Scientist: What surface does the binder cover on this target, the XRE-family HTH domain transcriptional regulator from Acetoanaerobium noterae?

Colleague: A broad, largely hydrophobic patch of helices and loops with charged edges, which the binder meets with two helices. The structures and outcomes are all computed, and none is confirmed by experiment.

Scientist: The target sequence is MNIIDNNYENMDFYKKKMGKNIQDIRNDKNLTLNNLAELSNISPGTISMLETGSFFRTRFSTIFTILKALGLNEEDFLKNIILDIPFEVTANFISYSEFEKSCLEKCLRTIKQ

The binder starts as GFEELLAINRRFLRLAEKIDELADEALEEIEEELGGEEAEEEVEELDERMGEVVQEQIFNFAPFAPEFLKRAAQQ

Co-folded model of the target and the binder:
């Protein structure tokens, strides 16, 4: 049985863990920031910000393009980005359909701001 | 089953693409409506807010990820 402690509630902590996972994969493939930037056509600055946990102006397509340049497929995406996020901390929805609807509603509200 | 979990993962990837499309459509509307320097400020603000949406929805999706469901099934 798992008891979730409070340090997993900090979103900044998980953003840095996700960025670290991207960085570790890049390093495991012996790629520099500039190598990955050339392969992905994403600026080194943007890649560096993601690897340090900054999602400043980040789209899903940016993340997916970087993963594709690292040779990862769609099945690997969430395992390699969210590997360290505990299931018990983030379980807010009882079904995927409920999550999907909420996600689209949030997106539309954010756009209208 | 794993096939259902793989299907959910692929649904999320398509949802993510849809979210990007909605943001792009909104950015196009901002450019058409405002133009110039005003549009640049609104584009930057929307991009910042969309970055927060991206990270939030990744966290909210985590319980459906195949690896977490594998761990839950073993209990």
């Amino acid at each position: 049985m798992n008891i979730i402690d409070n340090n997993y509630e900090n979103m900044d902590f998980y953003k840095k863990k996700m960025g670290k996972n991207i960085q570790d994969i890049r390093n495991d493939k012996n790629l520099t920031l500039n190598n990955l930037a050339e392969l992905s056509n994403i600026s080194p600055g943007t890649i560096s910000m993601l690897e340090t946990g900054s999602f400043f102006r980040t789209r899903f397509s940016t993340i997916f393009t970087i993963l594709k340049a690292l040779g990862l497929n769609e099945e690997d995406f969430l395992k390699n980005i969210i590997l360290d996020i505990p299931f018990e901390v983030t379980a807010n929805f009882i079904s995927y359909s409920e999550f999907e609807k909420s996600c689209l509603e949030k997106c539309l509200r954010t756009i209208k701001q | 089953g794993f096939e259902e979990l793989l299907a959910i993962n692929r649904r999320f990837l398509r949802l993510a693409e849809k979210i990007d499309e909605l943001a792009d459509e909104a950015l196009e509307e901002i450019e058409e409506e405002l133009g110039g320097e005003e549009a640049e400020e609104e584009v930057e603000e929307l991009d910042e807010r969309m970055g927060e949406v991206v990270q939030e929805q990744i966290f909210n999706f985590a319980p459906f990820a195949p690896e977490f469901l594998k761990r839950a099934a073993q209990q």

Would p.Ile8Leu + p.Gln75Glu bind more weakly or more strongly?

Colleague: Far more weakly, by prediction, so the start remains the running best. Binder Ile8 rests against target Tyr96, while Gln75 has no lasting contact. The candidate has no reliable placement, and the old contacts don't explain why such modest mutations cost so much.

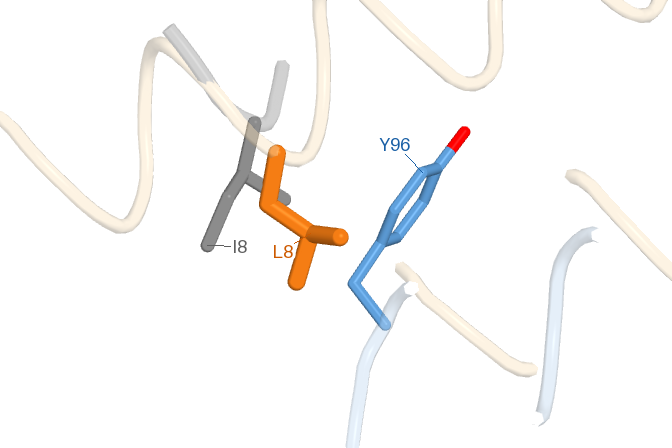
Close-up of p.Ile8Leu laid onto the earlier pose beside target Tyr96, with the old side chain gray, the new one orange and target residues blue. Here and below, any dashes link polar atoms that lie close in one sampled model; the text follows the consensus of the predictions, so the two can differ.

Scientist: After p.Val53Phe + p.Ile58Leu, does the binder attach better?

Colleague: Yes, it is predicted to attach far better, and becomes the running best. Binder Val53 touches target Thr110, whereas Phe53 lies across target Cys103, Lys106 and Cys107. Binder Leu58 keeps isoleucine's contacts with target Met18 and Phe60 and adds Phe55. The larger ring and reshaped aliphatic chain plausibly fill the surface more fully, though neither can be credited alone.

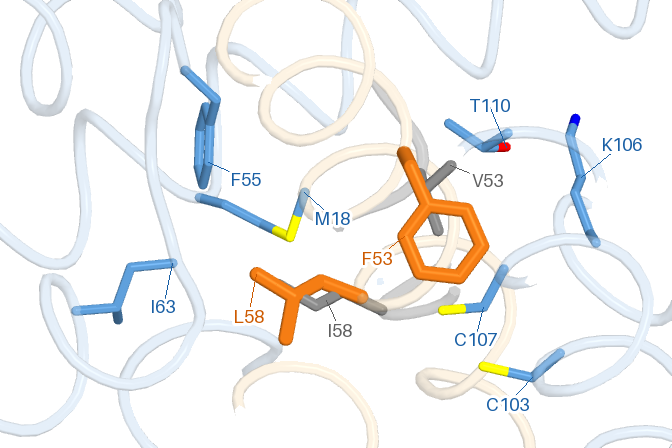
Close-up of p.Val53Phe + p.Ile58Leu with target Met18, Phe55, Cys103, Lys106, Cys107 and Thr110.

Scientist: Rate p.Ala16Leu + p.Ala23Leu: helps, hurts or neutral?

Colleague: It hurts badly in the prediction. Binder Ala16 sits against target Phe60 and Phe64, and Ala23 only grazes target Arg59 and Ile111. With the leucines, no dependable pose emerges. Position 16 may lack room beside those rings, but either mutation could be responsible.

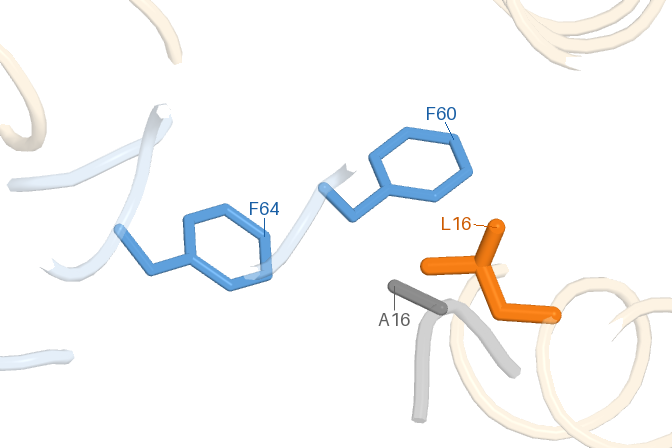
Close-up of p.Ala16Leu laid onto the earlier pose, with target Phe60 and Phe64.

Scientist: Is p.Glu44Asp + p.Phe64Tyr weaker than the running best, or stronger?

Colleague: Much weaker is the forecast. Binder Glu44 forms a salt bridge with target Arg57, and binder Phe64 nestles among target Phe93, Ser95, Tyr96 and Phe99. The candidate's placement is uncertain. A shorter acid might struggle to reach the arginine, or the new hydroxyl might fit poorly in this pose.

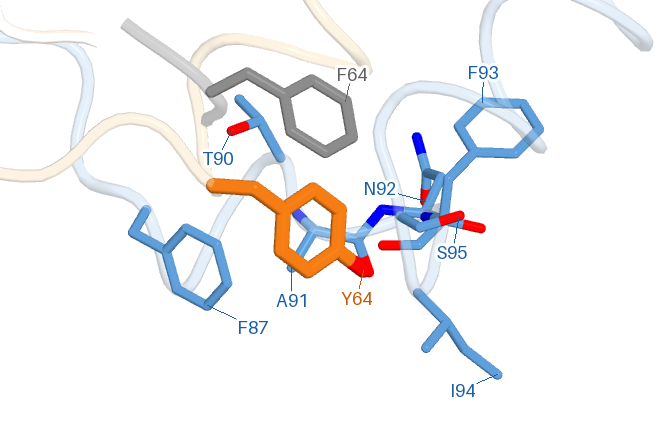
Close-up of p.Phe64Tyr laid onto the earlier pose, with target Phe87 and the stretch from Thr90 to Ser95.

Scientist: Does p.Arg11Trp + p.Ala23Gln improve attachment?

Colleague: No, it is expected to attach less well. Binder Trp11 contacts target Tyr96, Phe99 and Glu100, but has only a hydrogen bond to Glu100 where arginine makes a salt bridge. Binder Gln23 reaches target Arg59. The pose shifts, and binder Phe12 loses target Tyr96 and Phe99, so the new contacts may come at the expense of central packing.

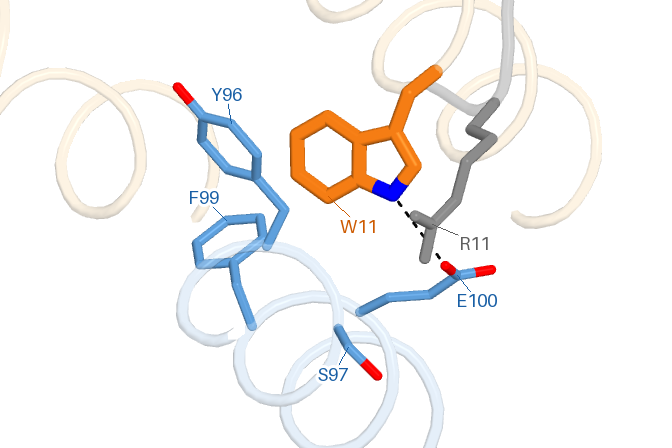
Close-up of p.Arg11Trp with target Tyr96, Ser97, Phe99 and Glu100.

Scientist: How would you rate p.Arg49Glu + p.Gly51Arg?

Colleague: Very harmful, as modelled. Binder Arg49 hydrogen-bonds to target Gln113 and the backbone of Thr110 and Ile111, while binder Gly51 skims target Phe55, Arg57 and Thr58. The candidate finds no convincing pose. Glutamate cannot donate those bonds, and a new arginine near target Arg57 could add crowding and repulsion.

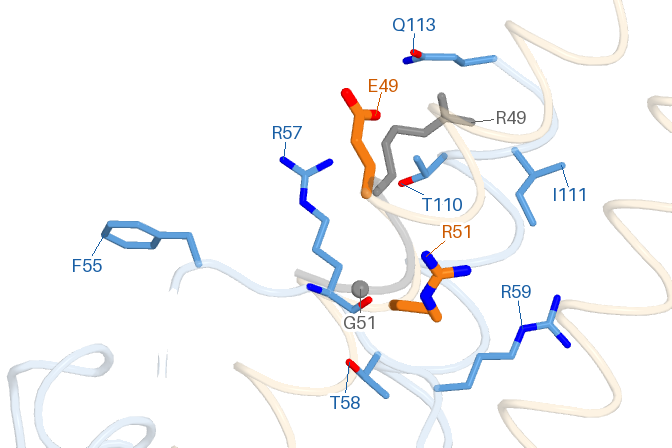
Close-up of p.Arg49Glu + p.Gly51Arg with target Phe55, Arg57, Arg59, Thr110, Ile111 and Gln113.

Scientist: Would p.Asp20His weaken binding or strengthen it?

Colleague: It is predicted to weaken it greatly. Binder Asp20 hydrogen-bonds to the backbone of target Phe60 and Ser61, and this mutation alone leaves the pose unresolved. A compact carboxylate suits backbone NH groups, and a bulkier, mostly neutral ring probably cannot stand in for it.

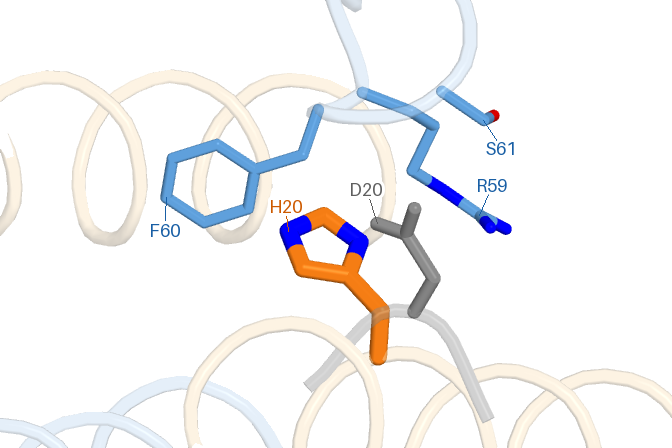
Close-up of p.Asp20His laid onto the earlier pose, with target Arg59, Phe60 and Ser61.

Scientist: With p.Phe59His + p.Pro66His, does the binder hold on better?

Colleague: Yes, the prediction improves, making this the running best. Binder His59 keeps target Met11 and Tyr14 but loses Thr90. Binder Pro66 has no consistent partner, whereas His66 lies against target Leu83 and Phe87 and hydrogen-bonds to the backbone of Leu83 and Ile85. That new anchor is a plausible cause, though the mutations arrive together and contacts along the binder's first helix also rearrange.

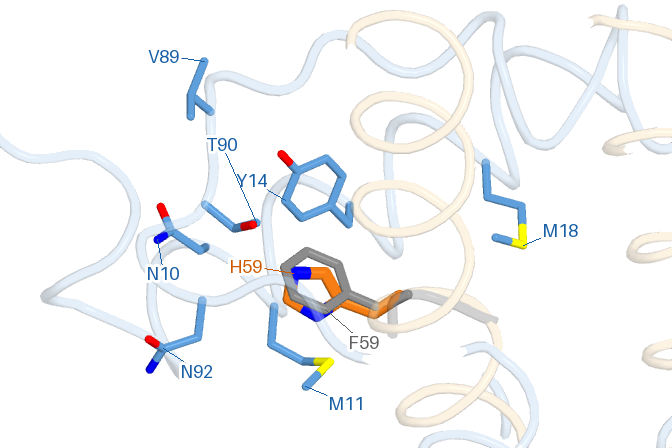
Close-up of p.Phe59His with target Met11, Tyr14, Met18 and Thr90.

Scientist: Does p.Asn60Phe + p.Arg71Tyr help, hurt or do neither?

Colleague: It hurts a great deal, by computation. Binder Phe60 keeps asparagine's contact with target Phe99 and adds Asn92 and Phe93. But binder Tyr71 loses arginine's contact with Phe93, and binder Phe2 and Leu6 come away from the target. Local packing may be gained by disturbing the wider fit.

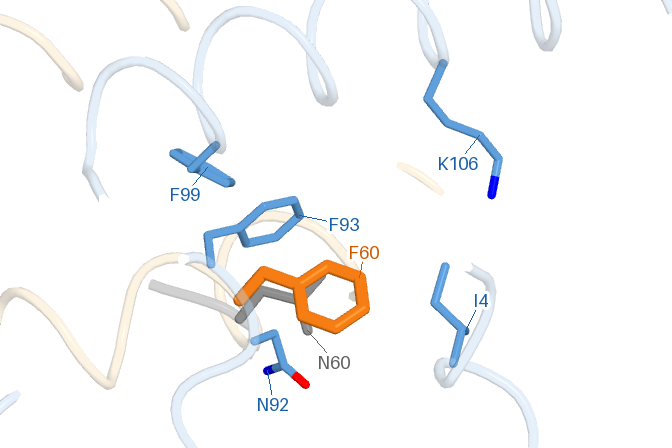
Close-up of p.Asn60Phe with target Asn92, Phe93, Phe99 and Lys106.

Scientist: Weaker or stronger with p.Arg11Phe + p.Leu22Trp?

Colleague: Far weaker, the prediction says. Binder Arg11 touches target Tyr96 and pairs with Glu100, and binder Leu22 touches target Cys107. The candidate cannot be placed reliably. An aromatic again replaces the salt-bridging arginine, but tryptophan might also be too large at 22.

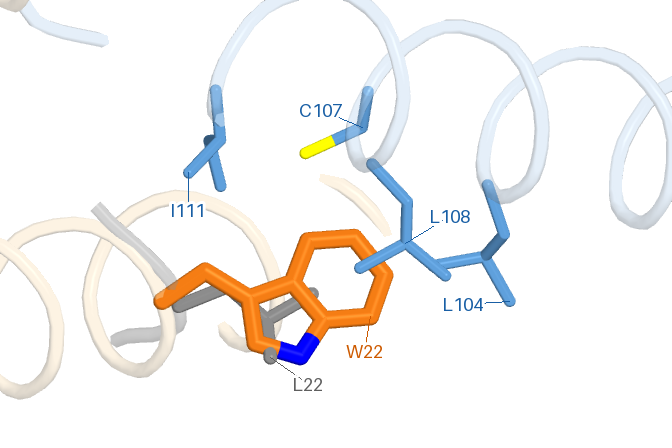
Close-up of p.Leu22Trp laid onto the earlier pose, with target Leu104, Cys107, Leu108 and Ile111.

Scientist: Is attachment better after p.Pro63Val?

Colleague: Yes, better as modelled, and this is now the running best. Both residues touch target Phe87, so the gains appear elsewhere: binder Leu5 meets target Leu83, binder Phe12 regains target Phe60, and binder Glu56 pairs with target Lys106. Removing a proline restores a backbone NH, which may let the second helix settle more favorably.

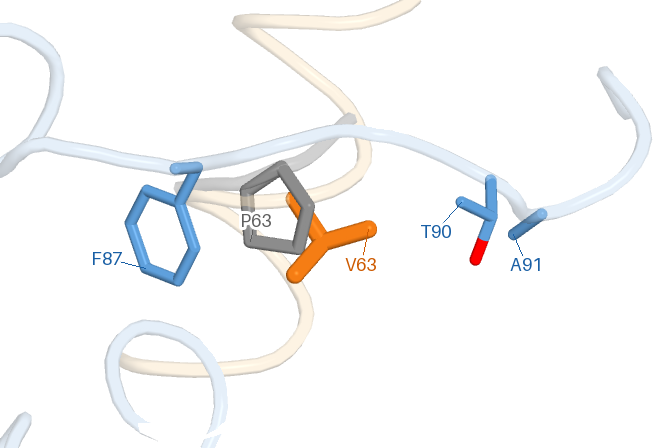
Close-up of p.Pro63Val with target Phe87, Thr90 and Ala91.

Scientist: What is your rating for p.Val63Ile?

Colleague: Neutral in the prediction, so valine stays. Binder Ile63 meets the same target Phe87, and binder Gln55 picks up target Met11. The extra carbon seems to fit without adding much.

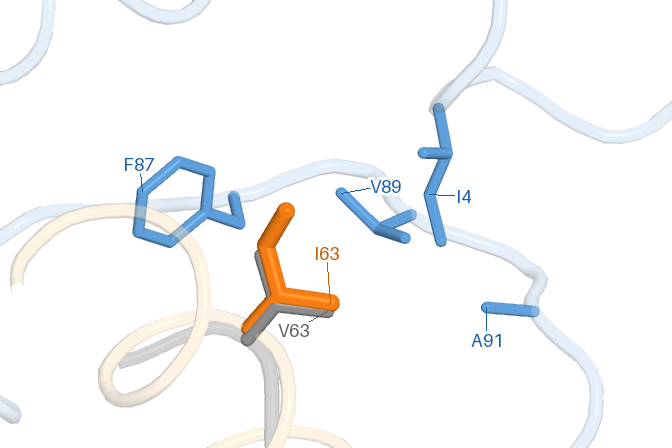
Close-up of p.Val63Ile with target Ile4, Phe87, Val89 and Ala91.

Scientist: Would p.Glu48Asp + p.His66Lys bind more weakly or more strongly?

Colleague: Probably neither; predicted binding is roughly equal, and the running best stands. Binder Asp48 loses target Phe56 but keeps the salt bridge to Arg57. Binder Lys66 preserves histidine's backbone bonds to target Leu83 and Ile85 and adds contact with Val89. Donating hydrogen bonds there may matter more than having a ring.

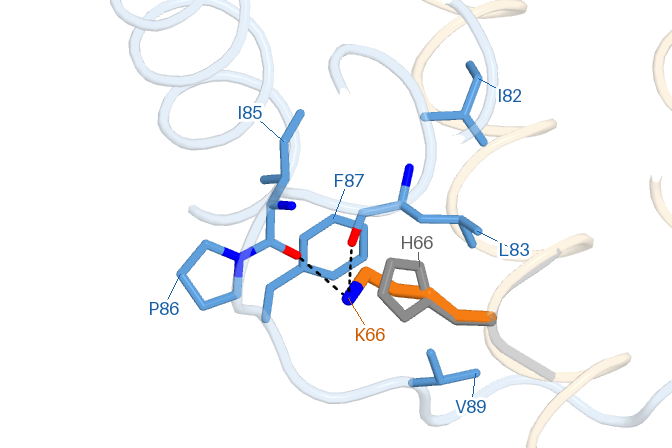
Close-up of p.His66Lys with target Leu83, Ile85, Phe87 and Val89.

Scientist: Does the binder attach better with p.His59Phe + p.Phe64Tyr?

Colleague: No, about as before by prediction, so neither is kept. Binder Phe59 adds target Ile3 and Asn10, and binder Tyr64 gains a hydrogen bond to the backbone of target Tyr96, while binder Ala62 and His66 lose target Phe87. Tyrosine is tolerated in this setting, so its earlier poor showing may reflect p.Glu44Asp or the older design. The result also hints that His66 mattered more than His59.

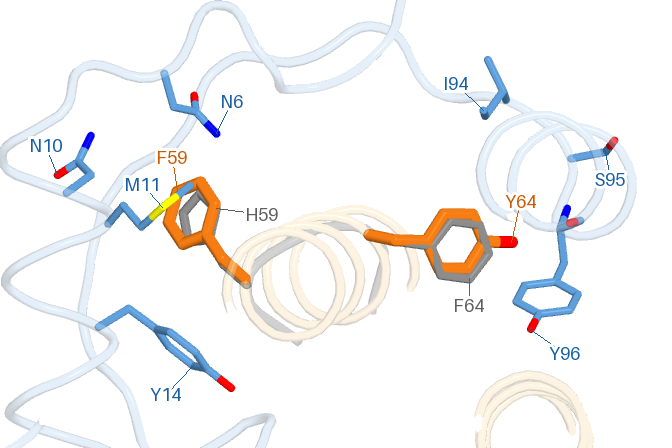
Close-up of p.His59Phe + p.Phe64Tyr with target Asn10, Met11, Tyr14, Ile94, Ser95 and Tyr96.

Scientist: Is p.Asp24Gln helpful, harmful or neutral?

Colleague: Neutral, as computed, and aspartate stays. Binder Asp24 forms a salt bridge with target Arg59, which glutamine merely brushes. That bridge seems dispensable, perhaps because binder Asp47 also pairs with the same arginine.

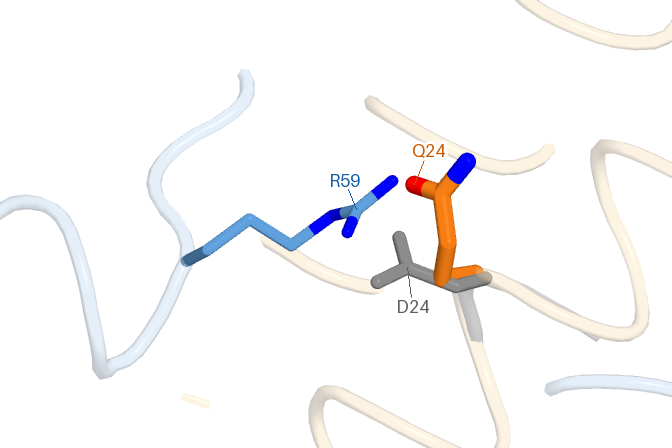
Close-up of p.Asp24Gln with target Arg59.

Scientist: Would p.Asp20Met + p.Phe61Met be weaker than the running best, or stronger?

Colleague: Far weaker is the expectation. Binder Met20 touches target Phe60 and Ser61 but loses the backbone hydrogen bonds. Binder Met61 keeps target Ile82 and Phe99 but loses Tyr96. Either could contribute, though the histidine result also points to a need for those bonds at 20.

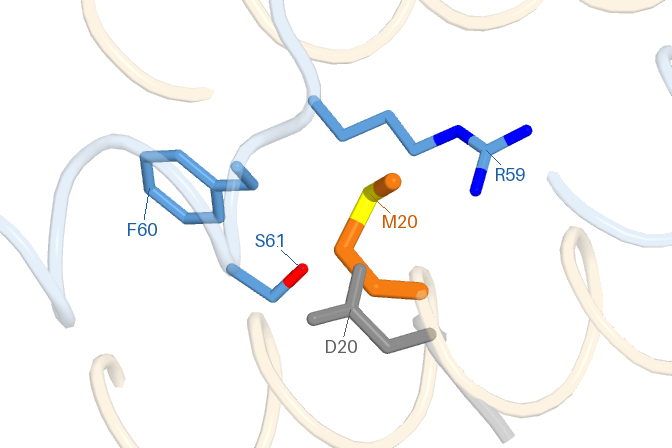
Close-up of p.Asp20Met with target Arg59, Phe60 and Ser61.

Scientist: Which design is best overall?

Colleague: The one carrying p.Val53Phe + p.Ile58Leu + p.Phe59His + p.Pro63Val + p.Pro66His. It is predicted to bind far better than the start, with a confidently modelled interface.

Its sequence is GFEELLAINRRFLRLAEKIDELADEALEEIEEELGGEEAEEEVEELDERMGEFVQEQLHNFAVFAHEFLKRAAQQ

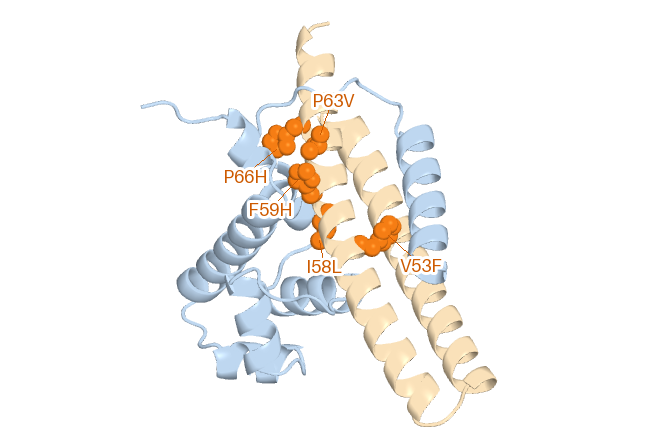
The whole final complex, with the target pale blue, the binder pale orange and side chains that differ from the start as orange spheres.

Scientist: So what does this target want from a binder?

Colleague: The predictions favor a hydrophobic center, with binder Phe12, Phe53, Leu58 and Phe61 covering the surface around target Met18, Phe60, Tyr96, Phe99 and Cys107. They favor valine or isoleucine over proline at binder position 63, and accept an alternative aromatic at 59 and 64 when the two change together.

Around that center, they favor side chains that bond to the target's backbone: binder Asp20 most clearly, histidine or lysine at 66, and probably Arg49. An acid at binder position 48 suits target Arg57, while the charge at 24 looks optional.

They argue against replacing binder Asp20. With less certainty, because these mutations come in pairs, they also discourage aromatics in place of binder Arg11, a shorter acid at 44, and extra bulk at 16, 22, 51 or 60.